Side-chain changes in a nanobody designed against a DUF4286 domain-containing protein

Target, a DUF4286 domain-containing protein: MYVYNLTAVVEQSVLADWQEWFAAVYEPTLAAQEGLKVRVYKVLGAEEAQFAIHHEMSSTSDLQEFVKGQLQALVNQASKRFGEKVLFFGTTLHLNKEF

Starting nanobody and first reference, numbered sequentially: QVQLQESGGGLVQAGGSLRLSCTVSGRTSSNSAMGWFRQAAGKGREFVAAMDRNEKLKYHTDSVKGRFTISKDSAKNTMYLQMNSLKPEDTAVYYCAHWRLRRSVTGDGAKLNWGQGTQVTVSS

Modelled complex:
Amino acid sequence: MYVYNLTAVVEQSVLADWQEWFAAVYEPTLAAQEGLKVRVYKVLGAEEAQFAIHHEMSSTSDLQEFVKGQLQALVNQASKRFGEKVLFFGTTLHLNKEF
Amino acid sequence: QVQLQESGGGLVQAGGSLRLSCTVSGRTSSNSAMGWFRQAAGKGREFVAAMDRNEKLKYHTDSVKGRFTISKDSAKNTMYLQMNSLKPEDTAVYYCAHWRLRRSVTGDGAKLNWGQGTQVTVSS
Repeated sequence: MYVYNLTAVVEQSVLADWQEWFAAVYEPTLAAQEGLKVRVYKVLGAEEAQFAIHHEMSSTSDLQEFVKGQLQALVNQASKRFGEKVLFFGTTLHLNKEF
Repeated sequence: QVQLQESGGGLVQAGGSLRLSCTVSGRTSSNSAMGWFRQAAGKGREFVAAMDRNEKLKYHTDSVKGRFTISKDSAKNTMYLQMNSLKPEDTAVYYCAHWRLRRSVTGDGAKLNWGQGTQVTVSS
């Protein structure tokens, strides 16, 4: 299993608007993708609202295509709408061990 | 439950226009959105546009912004997608969809109710 973690750091001043966009655009875009499992975690203890969004696929090539394509389009849309008030950081992970 | 039916697809030359319609039946929640997706041959379904129930918030993907407009007629229970300045890359099956707006951080994401789709073909 491969996971693309996208961390969103959201200024309080735009949090409500960002959550509306996320529910109306981000979530349905991901729900429309076959073979994609998404988990959204709220990061505890952070000064700004932070969310870790895990995008999981079984194929690394499918994940990379999704990240370069539709996920990048979502990030670009958010950046145009929210500017620097929402920051994104991405990391690709591979499940090495589970017990 | 919610049922959706698309119409208005067809063949059009590049630069032309079409208006898609989506008739909605069944019960909708007060906190929901409706929108359009499209699927080109061999591709996944792509978000095109969405709006909330009250049309206060509208969203369009970048590639259609300024060319496509989402709207509705609440008296007719019909959502529209006005497509102007059409390009060959807009060729796809267009689906209308309905989903609840949830602000939960728990794992289950949006569950979409889909229409059957309508083909739009833009010739060069």

All structures and outcomes were computed rather than measured, each effect coming from a comparison of predicted interfaces.

With L57→D/W99→L/V105→Q in place, the binder was predicted to bind far worse. It could not be placed reliably. Originally, L57 in CDR2 lay against target E20, while in CDR3 V105 touched target F51 and W99 met target P28 and hydrogen-bonded to the A23 backbone. Leucine cannot make that bond and aspartate may repel E20, but neither change was isolated.

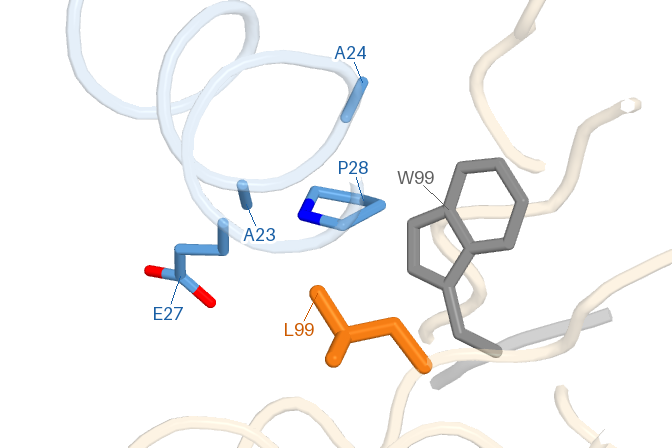
Binder W99→L beside target A23 and P28, with the old side chain gray, the new one orange and target residues blue. Each close-up shows one of several predicted models, with close polar atoms joined by dashes; only those that persist from model to model count as bonds in the text.

L57→S/R103→L/A110→L was tried, and modelled binding rose. In CDR3, L110 extended alanine's contact with target E27 to P28 and A31, and L103 replaced a salt bridge to target E20 with packing. S57 only grazed E20. Binder W99 gained target A24, while framework R45 lost a backbone hydrogen bond to target Q70. Broader nonpolar coverage of the helix may have outweighed the polar losses. This design became the reference.

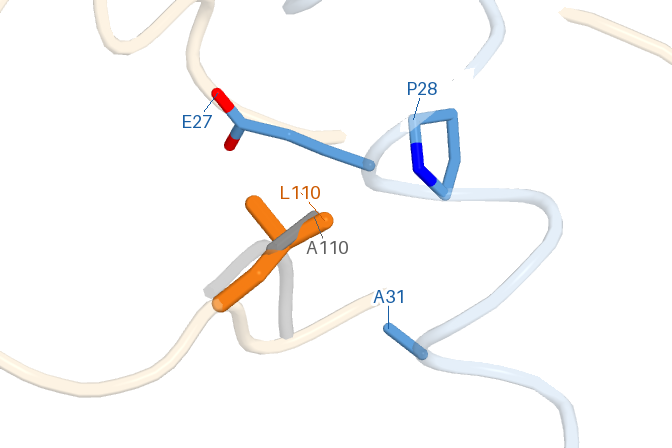
Binder A110→L beside target E27, P28 and A31.

The changes Y59→T/L101→M/L112→V left the predicted hold far looser. No dependable pose emerged. In the reference, Y59 in CDR2 rested on target W21, A24, V25 and R81, and the two CDR3 leucines covered target A23, A24, P28 and A31. The shorter threonine and valine probably filled less of this surface.

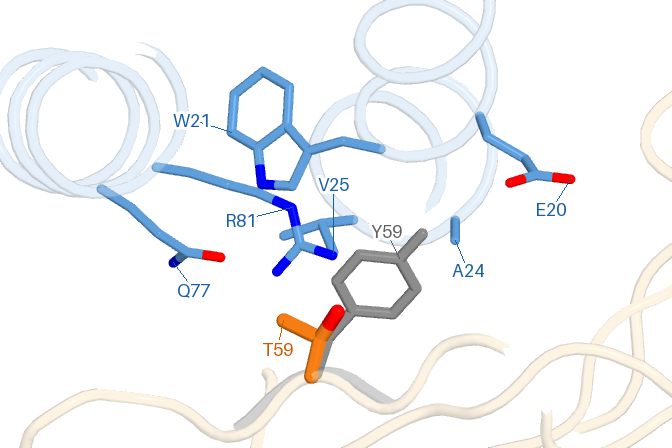
Binder Y59→T, laid onto the reference pose, near target W21, A24, V25 and R81.

The binding prediction for L103→F/L112→P was a large loss. The leucines had contacted target E20 and target P28 and A31, respectively, but their replacements could not be located with confidence. Proline may have distorted CDR3, or phenylalanine may have fitted poorly.

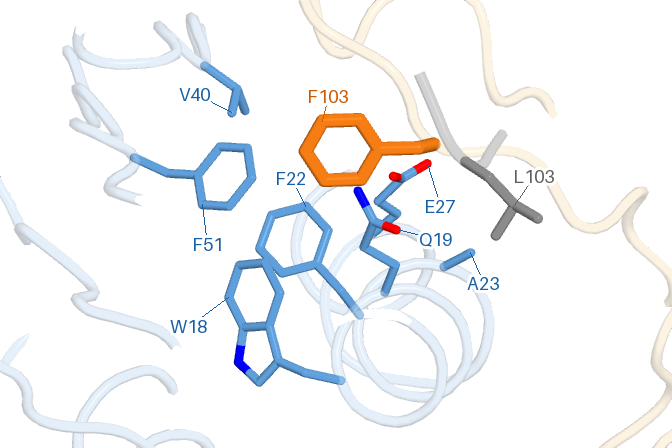
Binder L103→F with target Q19, F22 and A23.

Carrying D52→E/Y59→H/L110→M, the binder was expected to bind far worse. In CDR2, D52 had made no lasting contact, whereas the longer E52 brought its negative charge against target E20, suggesting repulsion. H59 kept most of tyrosine's packing and hydrogen-bonded to target E20 and R81, and M110 retained leucine's partners.

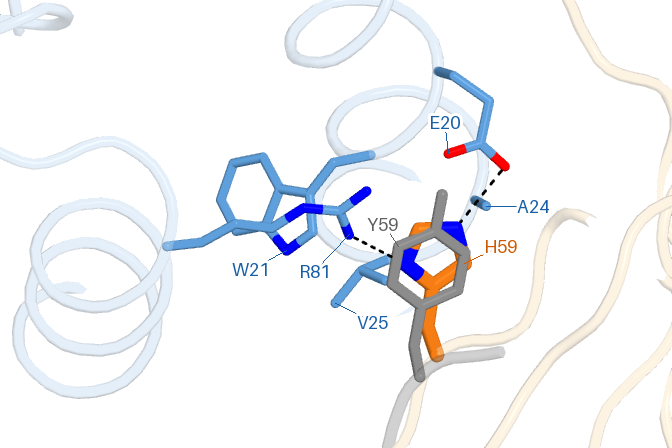
Binder Y59→H among target E20, W21, A24, V25 and R81.

When T28→V/D52→T/R53→W was tried, binding rose in the model. Neutral T52 settled against target E20, and binder S57 and Y59 both gained hydrogen bonds to that glutamate. Binder positions 28 (CDR1) and 53 (CDR2) had no consistent contact before or after. Removing a nearby acid plausibly helped CDR2 accommodate E20, although the changes were not separated. All three were carried into the new reference.

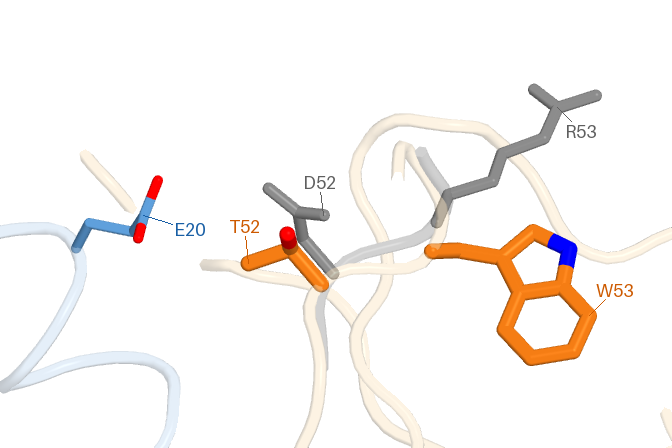
Binder D52→T/R53→W with target E20.

After K56→H/K58→P/L101→D, the computed hold was far looser. CDR2 lost the K56 salt bridge to target E20 and the faint K58 contact with target R81. D101 kept target A23, left A24 and sat near the like-charged E27, whose salt bridge with binder R102 disappeared. Binder E55 also approached target E20, so charge mismatch was a likely contributor.

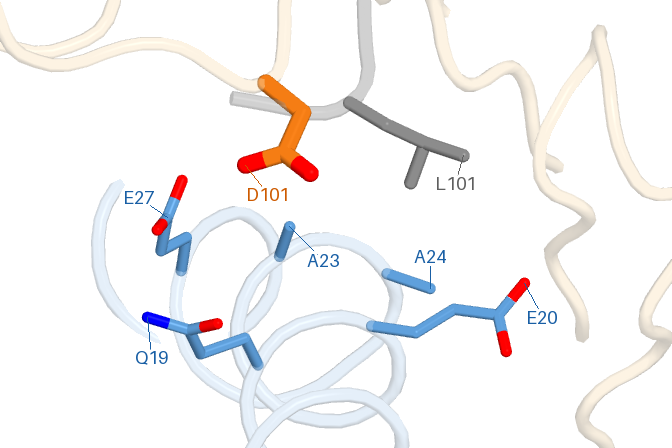
Binder L101→D near target A23, A24 and E27.

For A50→S/L110→M/L112→E, the binding prediction was a loss. In CDR2, S50 turned a marginal contact with target A24 into a hydrogen bond to its backbone. However, M110 lost target A31, and E112 merely brushed target A31 and A32, where leucine had covered both and P28. Framework F37 also left target A32. A carboxylate probably suited this nonpolar patch poorly.

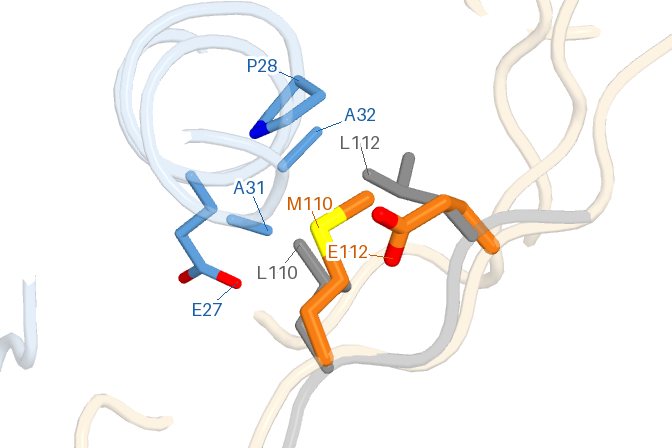
Binder L110→M/L112→E beside target E27, P28, A31 and A32.

With V105→P/G109→P in place, the binder was predicted to bind better. Neither CDR3 position touched the target consistently in the reference or the new design, so contacts did not explain the gain. Proline restricts backbone motion and may have steadied the loop. This design became the reference.

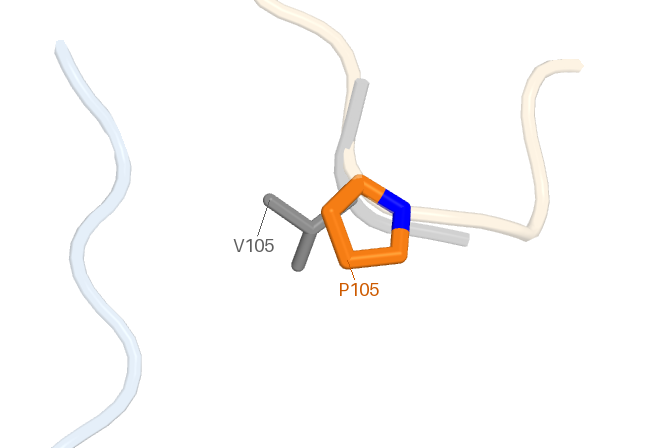
Binder V105→P, with no target residue near enough to draw.

K56→D/L101→P/L103→H was tried, and modelled binding dropped sharply. Binder positions 56 and 103 lost their light contacts around target E20, and P101 kept target A23 but not A24. Binder E55 again neared target E20, and binder R102 lost its salt bridge to target E27. Reduced packing and poorer charge pairing may both have mattered.

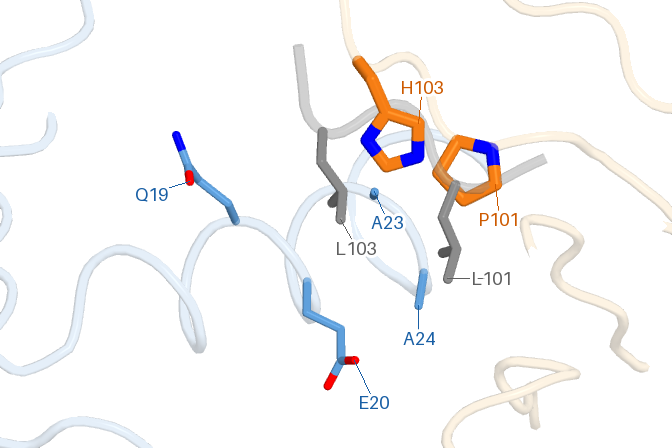
Binder L101→P/L103→H with target Q19, E20, A23 and A24.

The changes T52→Y/Y59→N made the predicted hold far looser. The binder's placement became uncertain. Tyrosine may have been too bulky where T52 met target E20, and asparagine lacks the ring that Y59 had laid across target W21, A24, V25 and R81.

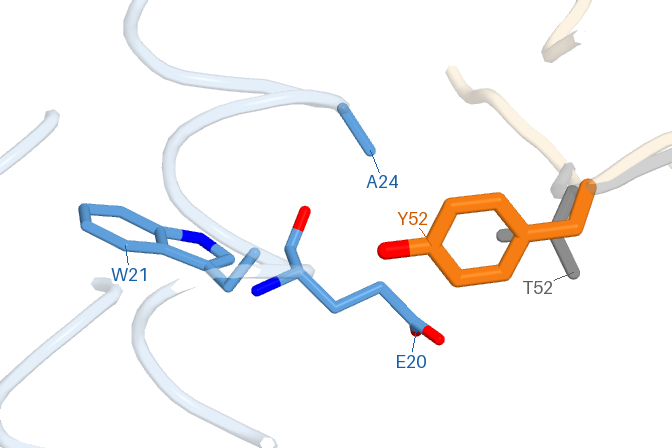
Binder T52→Y, laid onto the reference pose, near target E20, W21 and A24.

The computed result for S57→V/L101→A was a large loss of binding. No reliable complex was obtained. Valine lacks the hydroxyl through which S57 had bonded to target E20, and alanine would probably fall short of target A23 and A24, which L101 had covered.

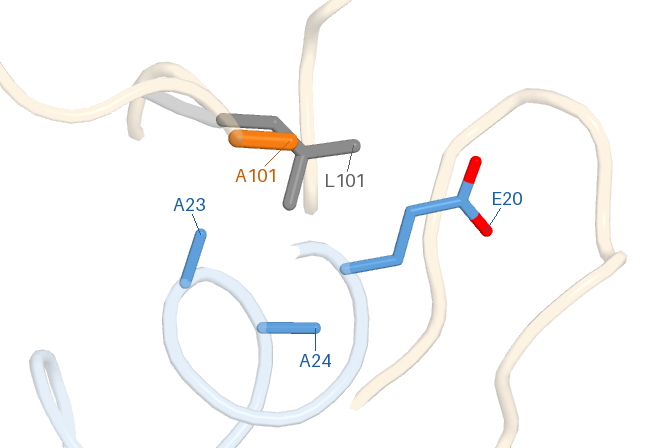
Binder L101→A with target E20, A23 and A24.

Bearing S57→F/L101→P/L103→I, the binder was expected to bind far worse. F57 lay against target E20 and R81, P101 retained target A23 and A24, and I103 made fuller contact with target Q19 and E20. Yet E20 lost its hydrogen bonds from binder positions 57 and 59 and its contact with T52. Covering a carboxylate while removing its polar partners was plausibly costly.

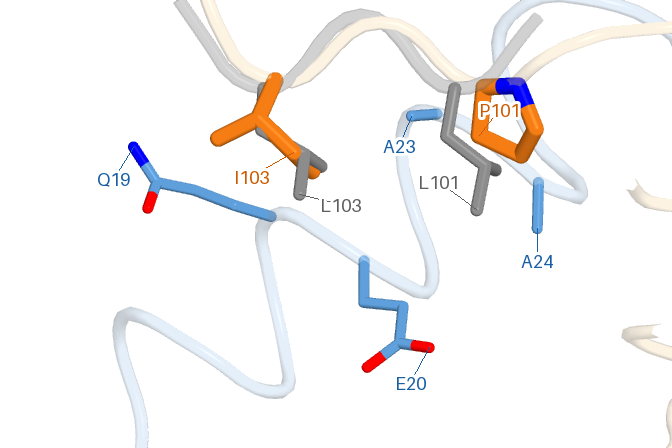
Binder L101→P/L103→I beside target Q19, E20, A23 and A24.

When S57→R/Y59→L/W99→F was tried, binding fell steeply in the model. The new contacts could not be assigned. The changes removed both hydroxyls that had bonded to target E20 and the indole NH suited to the target A23 backbone. Any attraction between arginine and E20 apparently failed to compensate.

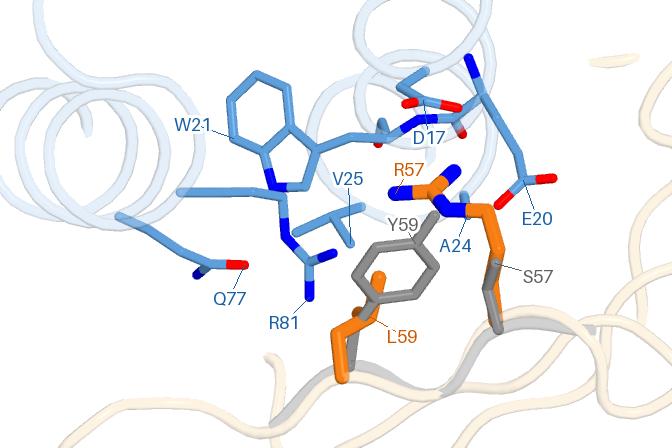
Binder S57→R/Y59→L, laid onto the reference pose, near target E20, W21, V25 and R81.

After S57→G/Y59→H/L103→P, the computed hold was looser. G57 lost serine's hydrogen bond to target E20, and P103 gave up leucine's already faint contacts. H59 bonded to target E20 and R81 and stayed against W21 and V25, but left A24. Histidine thus seemed only a partial substitute for tyrosine.

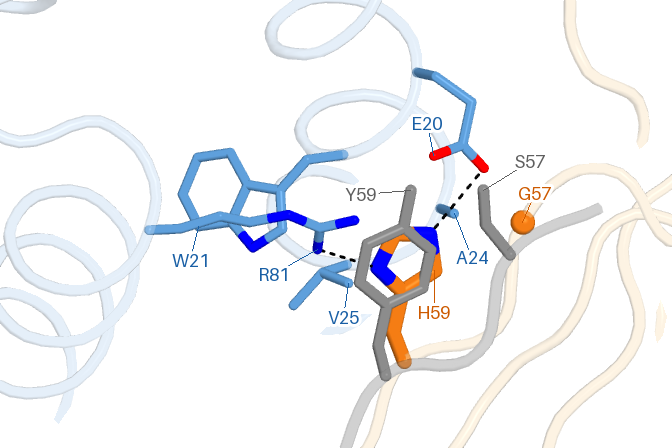
Binder S57→G/Y59→H among target E20, W21, A24, V25 and R81.

The binding prediction for S57→E/L103→Y/L112→Y was a large loss. E57 put a negative charge where serine had bonded to target E20, and binder Y59 lost its bond there too. Y103 made no lasting contact. Y112 hydrogen-bonded to target E27 but left A32, and binder R102 lost its salt bridge to E27. Disruption at both glutamates may have outweighed the new bond.

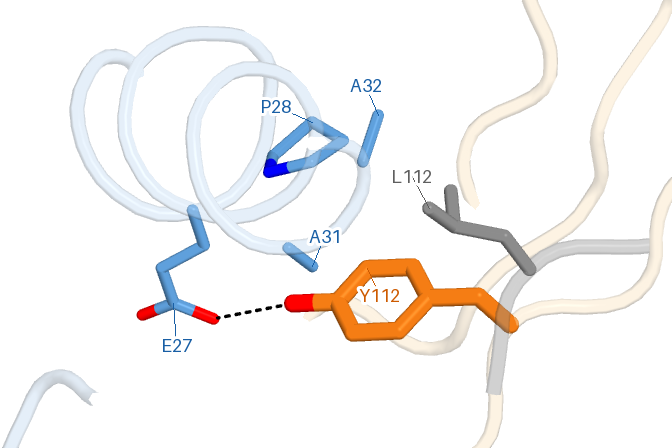
Binder L112→Y beside target E27, P28, A31 and A32.

With A50→R/K58→E/L103→N in place, the binder was predicted to bind far worse. No trustworthy pose was found, and the original residues had only skimmed the target, so contacts explained little. Arginine may have crowded target A24, which lay close to the small binder A50.

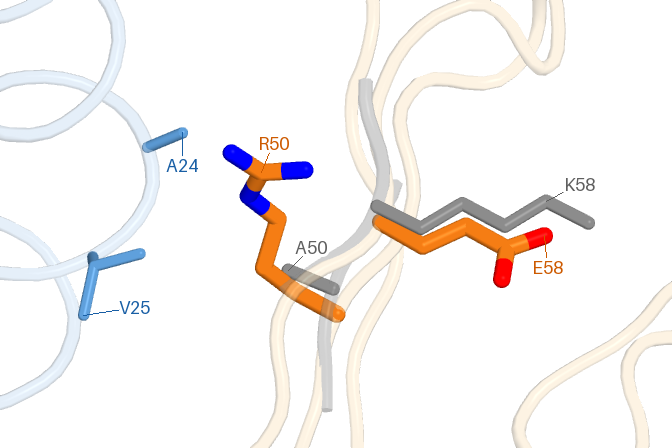
Binder A50→R/K58→E with target A24 and V25.

S57→T/Y59→I/L112→F was tried, and modelled binding dropped sharply. Despite its hydroxyl, T57 did not keep serine's bond to target E20. Of tyrosine's partners, I59 retained only target V25, while F112 kept target P28 and A31 but lost A32. Binder W99 also left target A24. Side-chain shape appeared to matter as well as polarity.

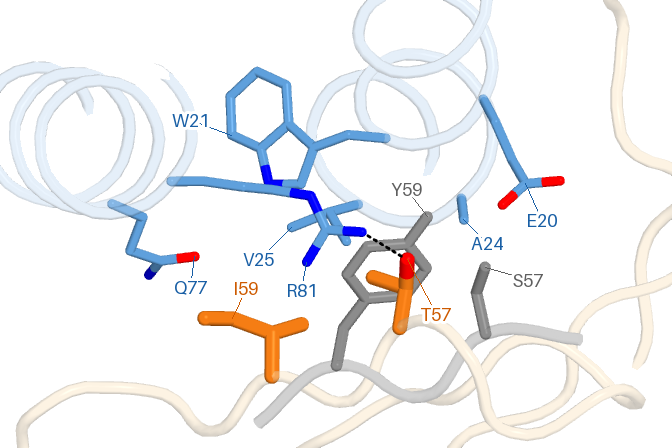
Binder S57→T/Y59→I near target E20, W21, A24, V25 and R81.

The best design overall combined T28→V/D52→T/R53→W/L57→S/R103→L/V105→P/G109→P/A110→L. Its interface was modelled with confidence, and it was predicted to bind far better than the starting nanobody.

Final sequence: QVQLQESGGGLVQAGGSLRLSCTVSGRVSSNSAMGWFRQAAGKGREFVAAMTWNEKSKYHTDSVKGRFTISKDSAKNTMYLQMNSLKPEDTAVYYCAHWRLRLSPTGDPLKLNWGQGTQVTVSS

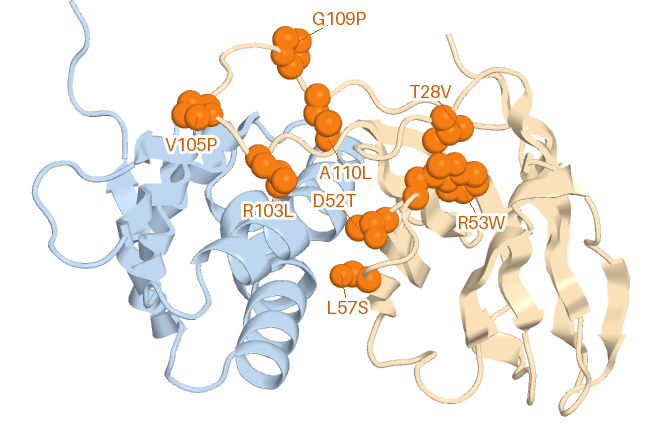
The final complex, with the target pale blue, the binder pale orange and side chains that differ from the start as orange spheres.

Taken together, the predictions favored a binder that covered the target's helical stretch from E20 to A32 with nonpolar side chains while giving its two glutamates polar partners. At target E20, they favored small, neutral residues in CDR2: T52 for packing and S57 for a hydrogen bond. Binder Y59 added a further bond and spread its ring over target W21, A24, V25 and R81. In CDR3, they favored W99 bonded to the target A23 backbone, R102 paired with target E27, L101 over target A23 and A24, and L110 and L112 around target P28 and A31. Prolines at binder positions 105 and 109 helped as a pair. Framework F37, F47 and W114 supplied more packing, R45 a backbone hydrogen bond to target Q33, and D62 a salt bridge to target K80, although these, like R102, were never varied.

The predictions disfavored designs that placed acids near target E20 or E27, put charge on the nonpolar patch, or stripped E20 of its hydrogen bonds. Every design replacing binder Y59, W99, L101 or L112 also fared worse, always alongside other changes, so the predictions favored keeping them without establishing each one's share.